The target is a DUF3892 domain-containing protein, or possibly one domain of it, from an unclassified Nitrososphaerota. Its site spans several strands and loops, mixing hydrophobic side chains, charges and exposed backbone.

Target sequence: MGEKWADYLVSAVEYGPGRRIERVMQHEDTGGELGEGTVIDRSTLASNISRGVRYATVFDASSKWRLGEAIRCHRVGSGNAIRTDENRAEYDHLGMLPELK

Starting 87-residue minibinder: DDDDDDVRIIDVYFKFYDNKGGPWSEPYVAVYFRVLHPDGDWDEWNFPGMSFAGKDLSDPEVRAKAKKEAKKKLKALKKKLKKKLAA

Computed backbone of the complex, before any changes:
Amino acid sequence: MGEKWADYLVSAVEYGPGRRIERVMQHEDTGGELGEGTVIDRSTLASNISRGVRYATVFDASSKWRLGEAIRCHRVGSGNAIRTDENRAEYDHLGMLPELK
Amino acid sequence: DDDDDDVRIIDVYFKFYDNKGGPWSEPYVAVYFRVLHPDGDWDEWNFPGMSFAGKDLSDPEVRAKAKKEAKKKLKALKKKLKKKLAA
């Protein structure tokens, strides 16, 4: 069993209007196995990140999972933005993740 | 080329994953693009890269070879990125 990359790993995302995350598929990071995922909404994701729960993206590449980027939540204007990069743009961005099925 | 007129890739870099500690046991290299938009915002786009099963990416010589192989894919990855951005 290896060292964990994060507490949860996000494999898919659904965006709504204004490039705002609606839901994500998350998986518990156990350090060696990636089990079935659970869908959570944006408010849960943002709340978890603000409490210090570590999130990162993960990609399914030919029956293998590959680590992406840490997911951050930043205050912008009167709300927040959830992004994998360091930009403080007012819209969400989780990179090349596939659409939530 | 005309593919580059409105798409400004302002950085390309590589990240090496030695997956001994993560959910993947297989080492790989990911390619990252930073894209600047006309309004001054930017987004970082990553491609999960190429697998290097059985290789030790902590070895500098192996890492250099892996980076060289990833560089051969840059043209194809730029095409994928431009298609994603156009959609």

The structures and outcomes here are all computed, not measured in a lab. Substitutions are always in the binder, and each step is built on and compared with the best design so far.

## Step 1: Y17F, W24Y, N46Q

Strand residue Y17 hydrogen-bonds to the backbone of target G68, loop residue W24 rests on target W5 and W65, and strand residue N46 lies against target F59. With these substitutions, the binder is expected to bind more tightly, and all three carry forward.

F17 now packs against target L67, Y24 adds target R66, and Q46 reaches target G68 and hydrogen-bonds to the L67 backbone. A closer fit along this target strand may explain the gain.

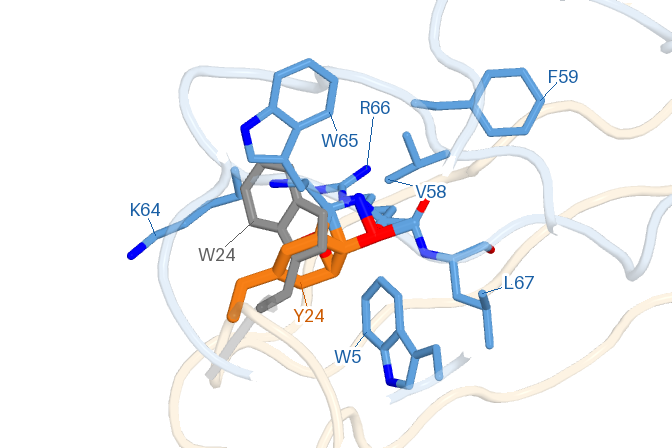
W24Y near target W5, W65 and R66, with the old side chain gray, the new one orange and target residues blue. In every panel, a dashed line is a polar contact in that particular model; some don't hold up in repeat predictions, and the text doesn't count them.

## Step 2: G21N, Y24W, D43E

Loop residue G21 shares a backbone hydrogen bond with target E3, and Y24 touches target W5, W65 and R66. D43, in the third strand, forms salt bridges with target R19 and R83. Once these substitutions are introduced, the design becomes a much weaker binder in the prediction and is dropped.

W24 finds extra contacts, but N21 only grazes the target and E43 loses R83. Glutamate may be too long to sit between both arginines.

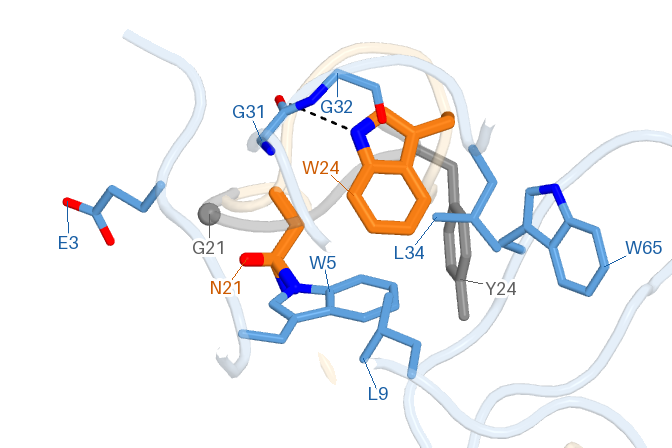
Y24W and G21N near target E3, W5, G32 and W65.

## Step 3: F17L, P23Q, Y28R, G49N

F17 touches target L67, and loop residue P23 touches target W5, G32 and L34. Strand residue Y28 and loop residue G49 both contact target R66. This variant shows a large loss in predicted affinity and is set aside.

No reliable complex emerges. Placing an arginine beside target R66 could cause repulsion, though any of the four changes may contribute.

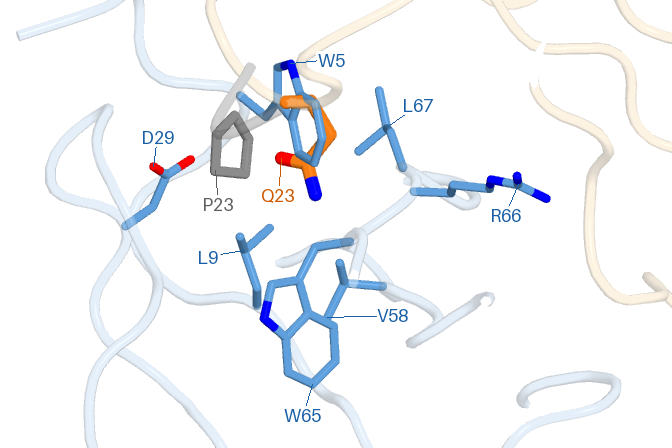
P23Q overlaid on the earlier pose, near target W5, W65 and L67.

## Step 4: Y24E, Y32Q, F47W

Y24 sits against target W5 and W65. In the strands, Y32 hydrogen-bonds to target E69 and F47 leans on target M96. Introducing these substitutions sharply lowers predicted binding, so none stays.

The binder's placement becomes uncertain. Glutamate is plausibly a poor replacement for a ring beside two tryptophans.

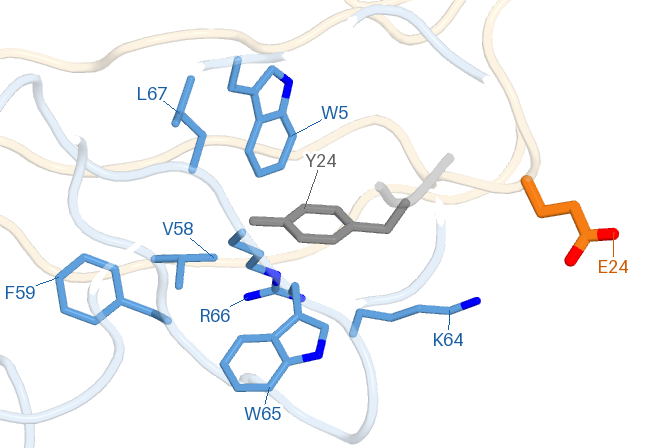
Y24E overlaid on the earlier pose, near target W5, W65 and R66.

## Step 5: K15R, Y32W, D43E

K15, in the first strand, pairs with target E69, which Y32 also hydrogen-bonds. D43 bridges target R19 and R83. Consider this trio, which greatly worsens modelled binding and is discarded.

There is no dependable structure to inspect. Both charges are conserved, so shape may matter: larger residues could crowd target E69, and D43E is again a suspect.

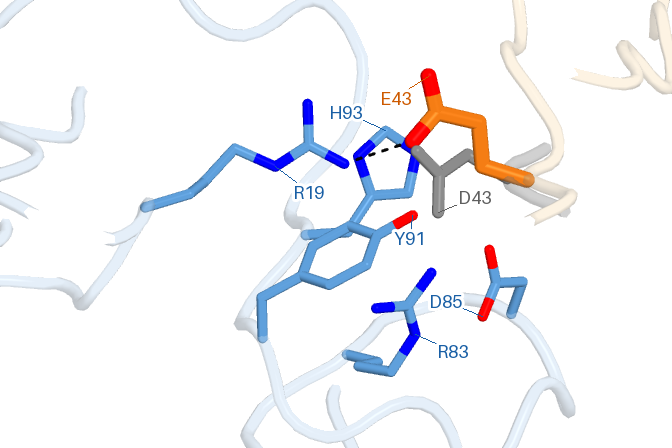
D43E among target R19, R83, D85, Y91 and H93.

## Step 6: D41P, W42L, E44K

All three lie in the third strand. D41 touches target A89 and Y91, while the W42 and E44 backbones hydrogen-bond to target R83, N87, D85 and H93. With these substitutions, the binder is expected to bind far less tightly, and they are dropped.

The prediction settles on no clear arrangement. Proline lacks a backbone NH and fits strands poorly, so it may disturb the neighboring hydrogen bonds.

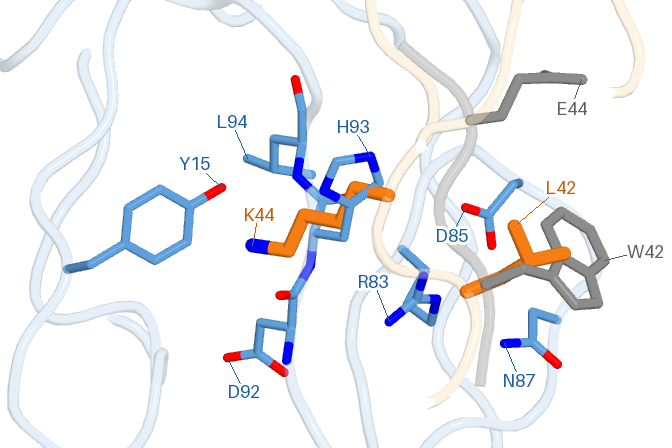
W42L and E44K overlaid on the earlier pose, near target R83, D85, N87 and H93.

## Step 7: Y24M, K84P

Y24 contacts target W5, W65 and R66, and helix residue K84 lies against target M96. Once this pair is introduced, the design becomes a far weaker predicted binder and is left behind.

No trustworthy binding mode appears. Methionine gives up the flat ring and proline may break the helix, but their effects cannot be separated.

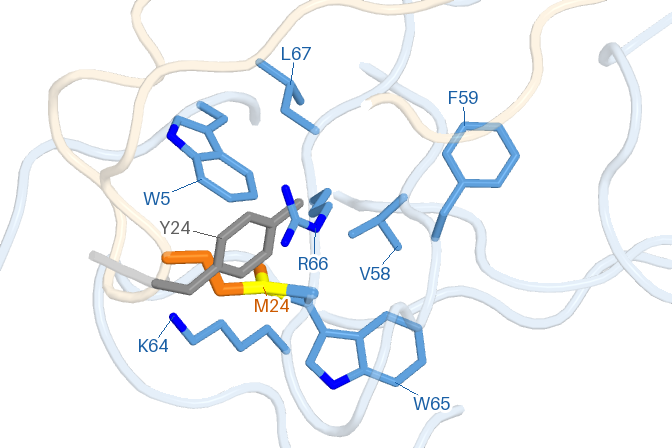
Y24M near target W5, W65 and R66.

## Step 8: Y24I, H37M, W45N

Y24 touches both target tryptophans, W5 and W65. In the strands, H37 brushes target Y91 and W45 covers target H93, G95 and M96. This variant suffers a large loss in computed affinity and is not kept.

I24 misses W5, and M37 remains peripheral. N45 hydrogen-bonds to H93 but loses G95, while binder F17 and F47 also lose their packing. The new polar contacts probably cannot repay the lost hydrophobic surface.

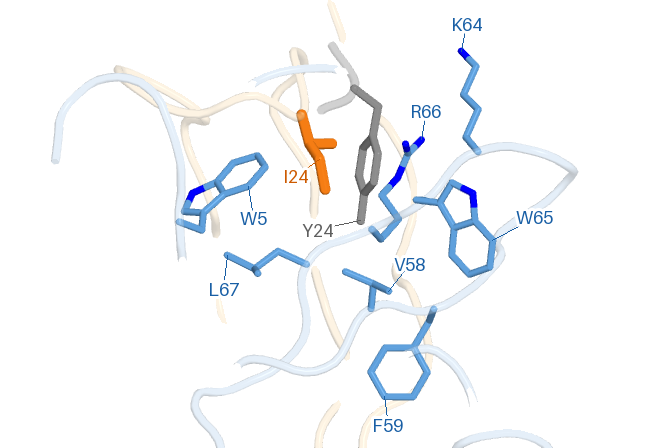
Y24I near target W5, W65 and R66.

## Step 9: Y28P, F47H

Y28 lies along target R66 and hydrogen-bonds to the L67 backbone, while F47 touches target M96. Introducing these two lowers predicted binding steeply, so neither stays.

The binder cannot be placed with confidence. Proline removes the tyrosine's contacts and may distort the second strand, and histidine is a more polar partner for methionine.

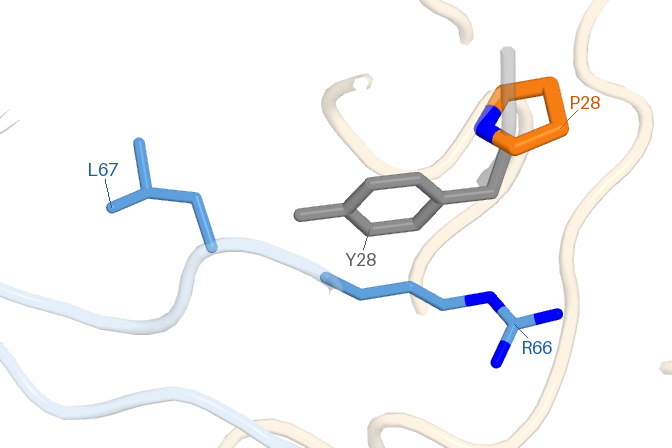
Y28P beside target R66 and L67.

## Step 10: N19Y, Q46N

Loop residue N19 just grazes target W5. Q46 touches target G68 and hydrogen-bonds to the L67 backbone. Consider this pair, which worsens predicted binding and is dropped.

Y19 reaches target L67, but binder F17 loses it. N46 only skims target F59 and M96, suggesting that the shorter amide cannot span the gap.

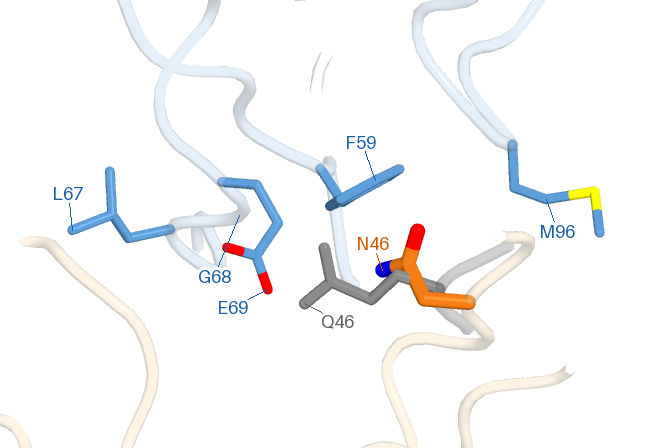
Q46N near target F59, L67, G68 and M96.

## Step 11: D41N, E44V

D41 touches target A89 and Y91. E44 lies against target D85, with backbone hydrogen bonds to D85 and H93. With both substitutions, the binder is expected to bind more tightly, making this the best design so far.

Both positions keep their contacts. Elsewhere, binder E26 regains a salt bridge to target K64 and binder Q46 loses its hydrogen bond. Removing negative charge near target D85 may help, as may valine's preference for strands.

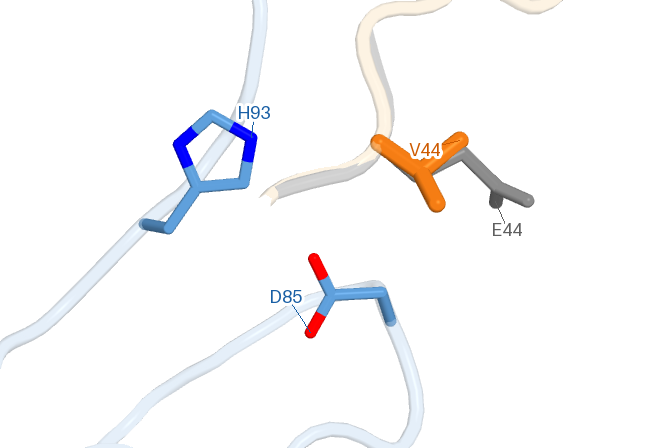
E44V beside target D85 and H93.

## Step 12: G21N, G22I, W42R, K80E

G21 makes a backbone hydrogen bond to target E3, and W42 packs against target D85, E86 and N87. Loop residue G22 and helix residue K80 have no consistent contact. Once these four are introduced, the design becomes a tighter predicted binder, and all carry forward.

I22 nestles against target E3, K4, W5 and L67, and N21 adds a hydrogen bond to E3. Binder Y24 shifts from target W5 toward L9, D29 and L34. R42 loses the packing but keeps its backbone bonds, and E80 hardly reaches target M96. The better-filled loop interface is a likely source of the gain. G21N also appeared in step 2, so its effect may depend on the accompanying changes.

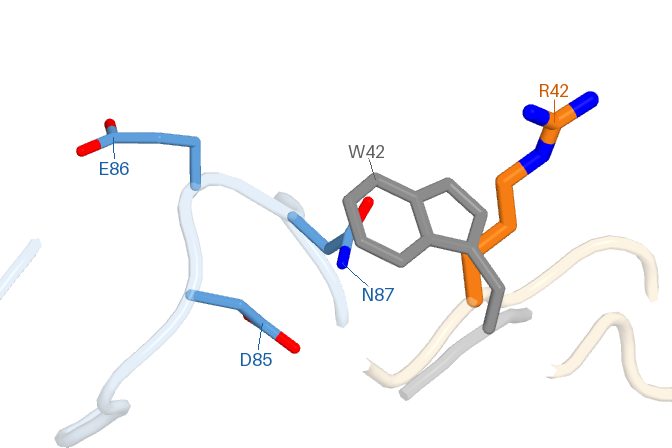
W42R beside target D85, E86 and N87.

## Step 13: F17L, P23K, Y24M, E26K

F17 touches target W5 and L67, and P23 touches target G2, G31 and G32. Y24 packs among target L9, L34 and W65, while loop residue E26 pairs with target R66. This variant shows a large drop in predicted affinity and is discarded.

No convincing complex forms. Two aromatic rings disappear, and K26 would probably be repelled by target K64 and R66.

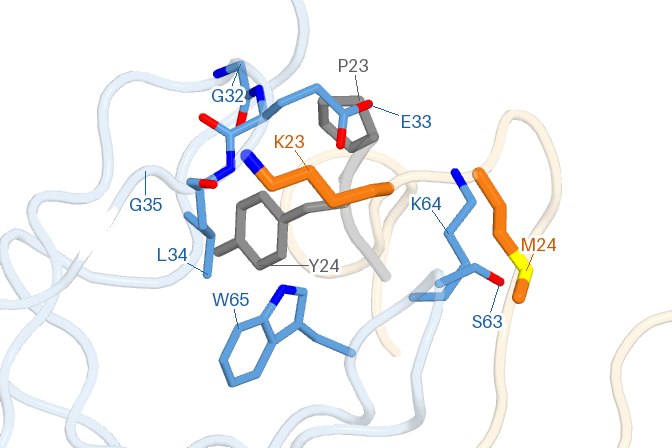
Y24M and P23K overlaid on the earlier pose, near target G32, L34, K64 and W65.

## Step 14: Q46H, F47Y, E80K

Q46 touches target F59 and G68 and again hydrogen-bonds to the L67 backbone. F47 packs against target M96, which E80 only brushes. Introducing these substitutions lowers modelled binding, so they are not kept.

H46 and Y47 preserve the packing, and K80 has no lasting contact. The backbone of binder R42 loses target R83, and H46 lacks the L67 bond. These losses may contribute, although step 11 tolerated the latter.

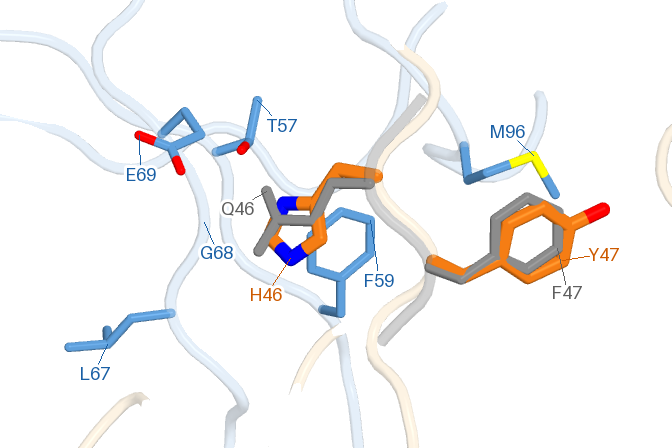
Q46H and F47Y near target F59, L67, G68 and M96.

## Step 15: K15R, N19F, W45Y

K15 pairs with target E69, N19 touches target W5 and L67, and W45 spans target R19, H93, G95 and M96. Consider this combination, which greatly worsens predicted binding and is dropped.

R15 and F19 keep the same partners. Y45 loses target R19, and binder F17 and I22 shed some packing. These modest changes do not fully explain so large a decline.

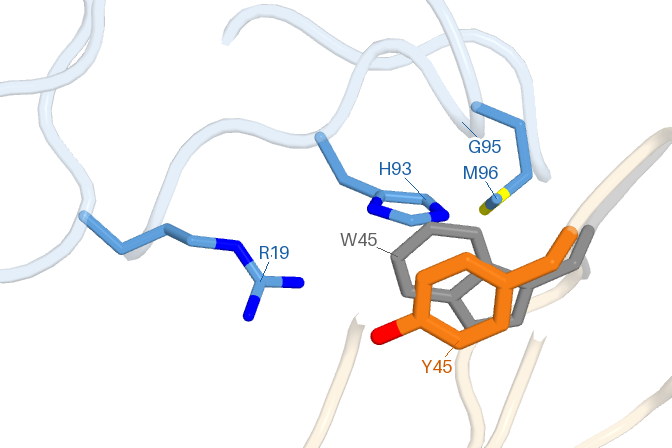
W45Y near target R19, H93, G95 and M96.

## Step 16: N21M, Y24D, E26D

N21 hydrogen-bonds to target E3. Y24 packs into the target's hydrophobic patch and hydrogen-bonds to D29, and E26 pairs with target R66. With these substitutions, the binder is expected to bind much less tightly, and they are set aside.

M21 trades E3 for target K4, W5 and L67. D24 loses its packing and approaches the like charge of target E33, while D26 only grazes target K64. The shortened side chains probably leave this loop poorly anchored.

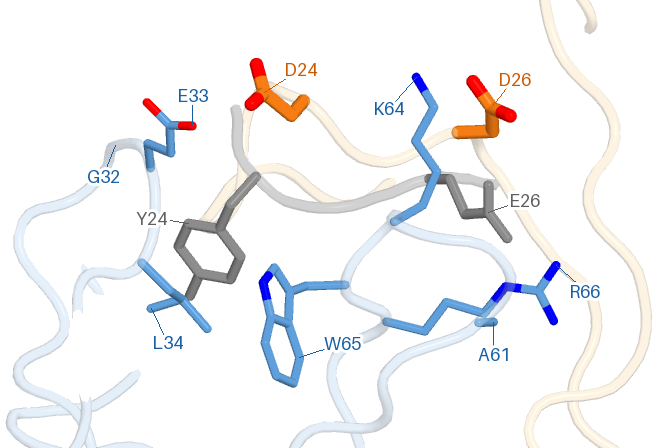
Y24D and E26D near target E33, L34, K64, W65 and R66.

## What the predictions favor

The best design overall comes from step 12 and is predicted to bind far more tightly than the start, with a confidently modelled interface. It carries Y17F, G21N, G22I, W24Y, D41N, W42R, E44V, N46Q and K80E.

Final sequence: DDDDDDVRIIDVYFKFFDNKNIPYSEPYVAVYFRVLHPDGNRDVWQFPGMSFAGKDLSDPEVRAKAKKEAKKKLKALKKELKKKLAA

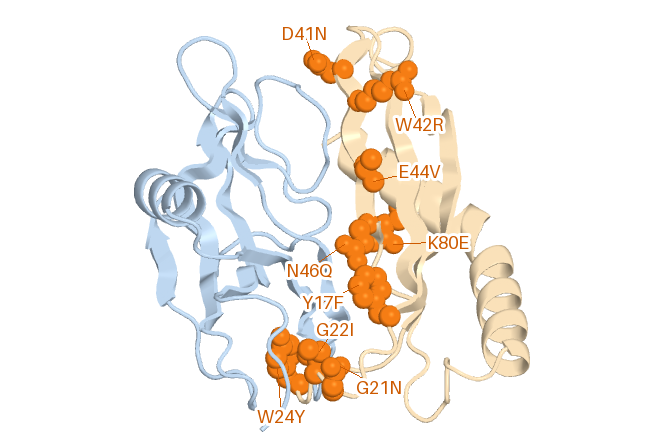
The final complex, with the target pale blue, the binder pale orange and side chains changed from the start as orange spheres.

Since every step combines substitutions, these preferences are inferences. Around target W5, W65 and L67, the predictions favor hydrophobic packing from binder F17, I22, Y24 and Y28, with N21 hydrogen-bonding to target E3. Binder E26 complements target R66, while binder K15 and Y32 hold target E69.

Along the binder's third strand, they favor intact backbone bonding at 42 and 44, neutral residues at 41 and 44, and a short acid at 43 between target R19 and R83. Binder W45 and F47 cover the surface around target M96, and Q46 reaches target L67 and G68.

They argue against prolines in the binder's strands or helix, like charges facing each other, and smaller or charged replacements for the contacting aromatic rings.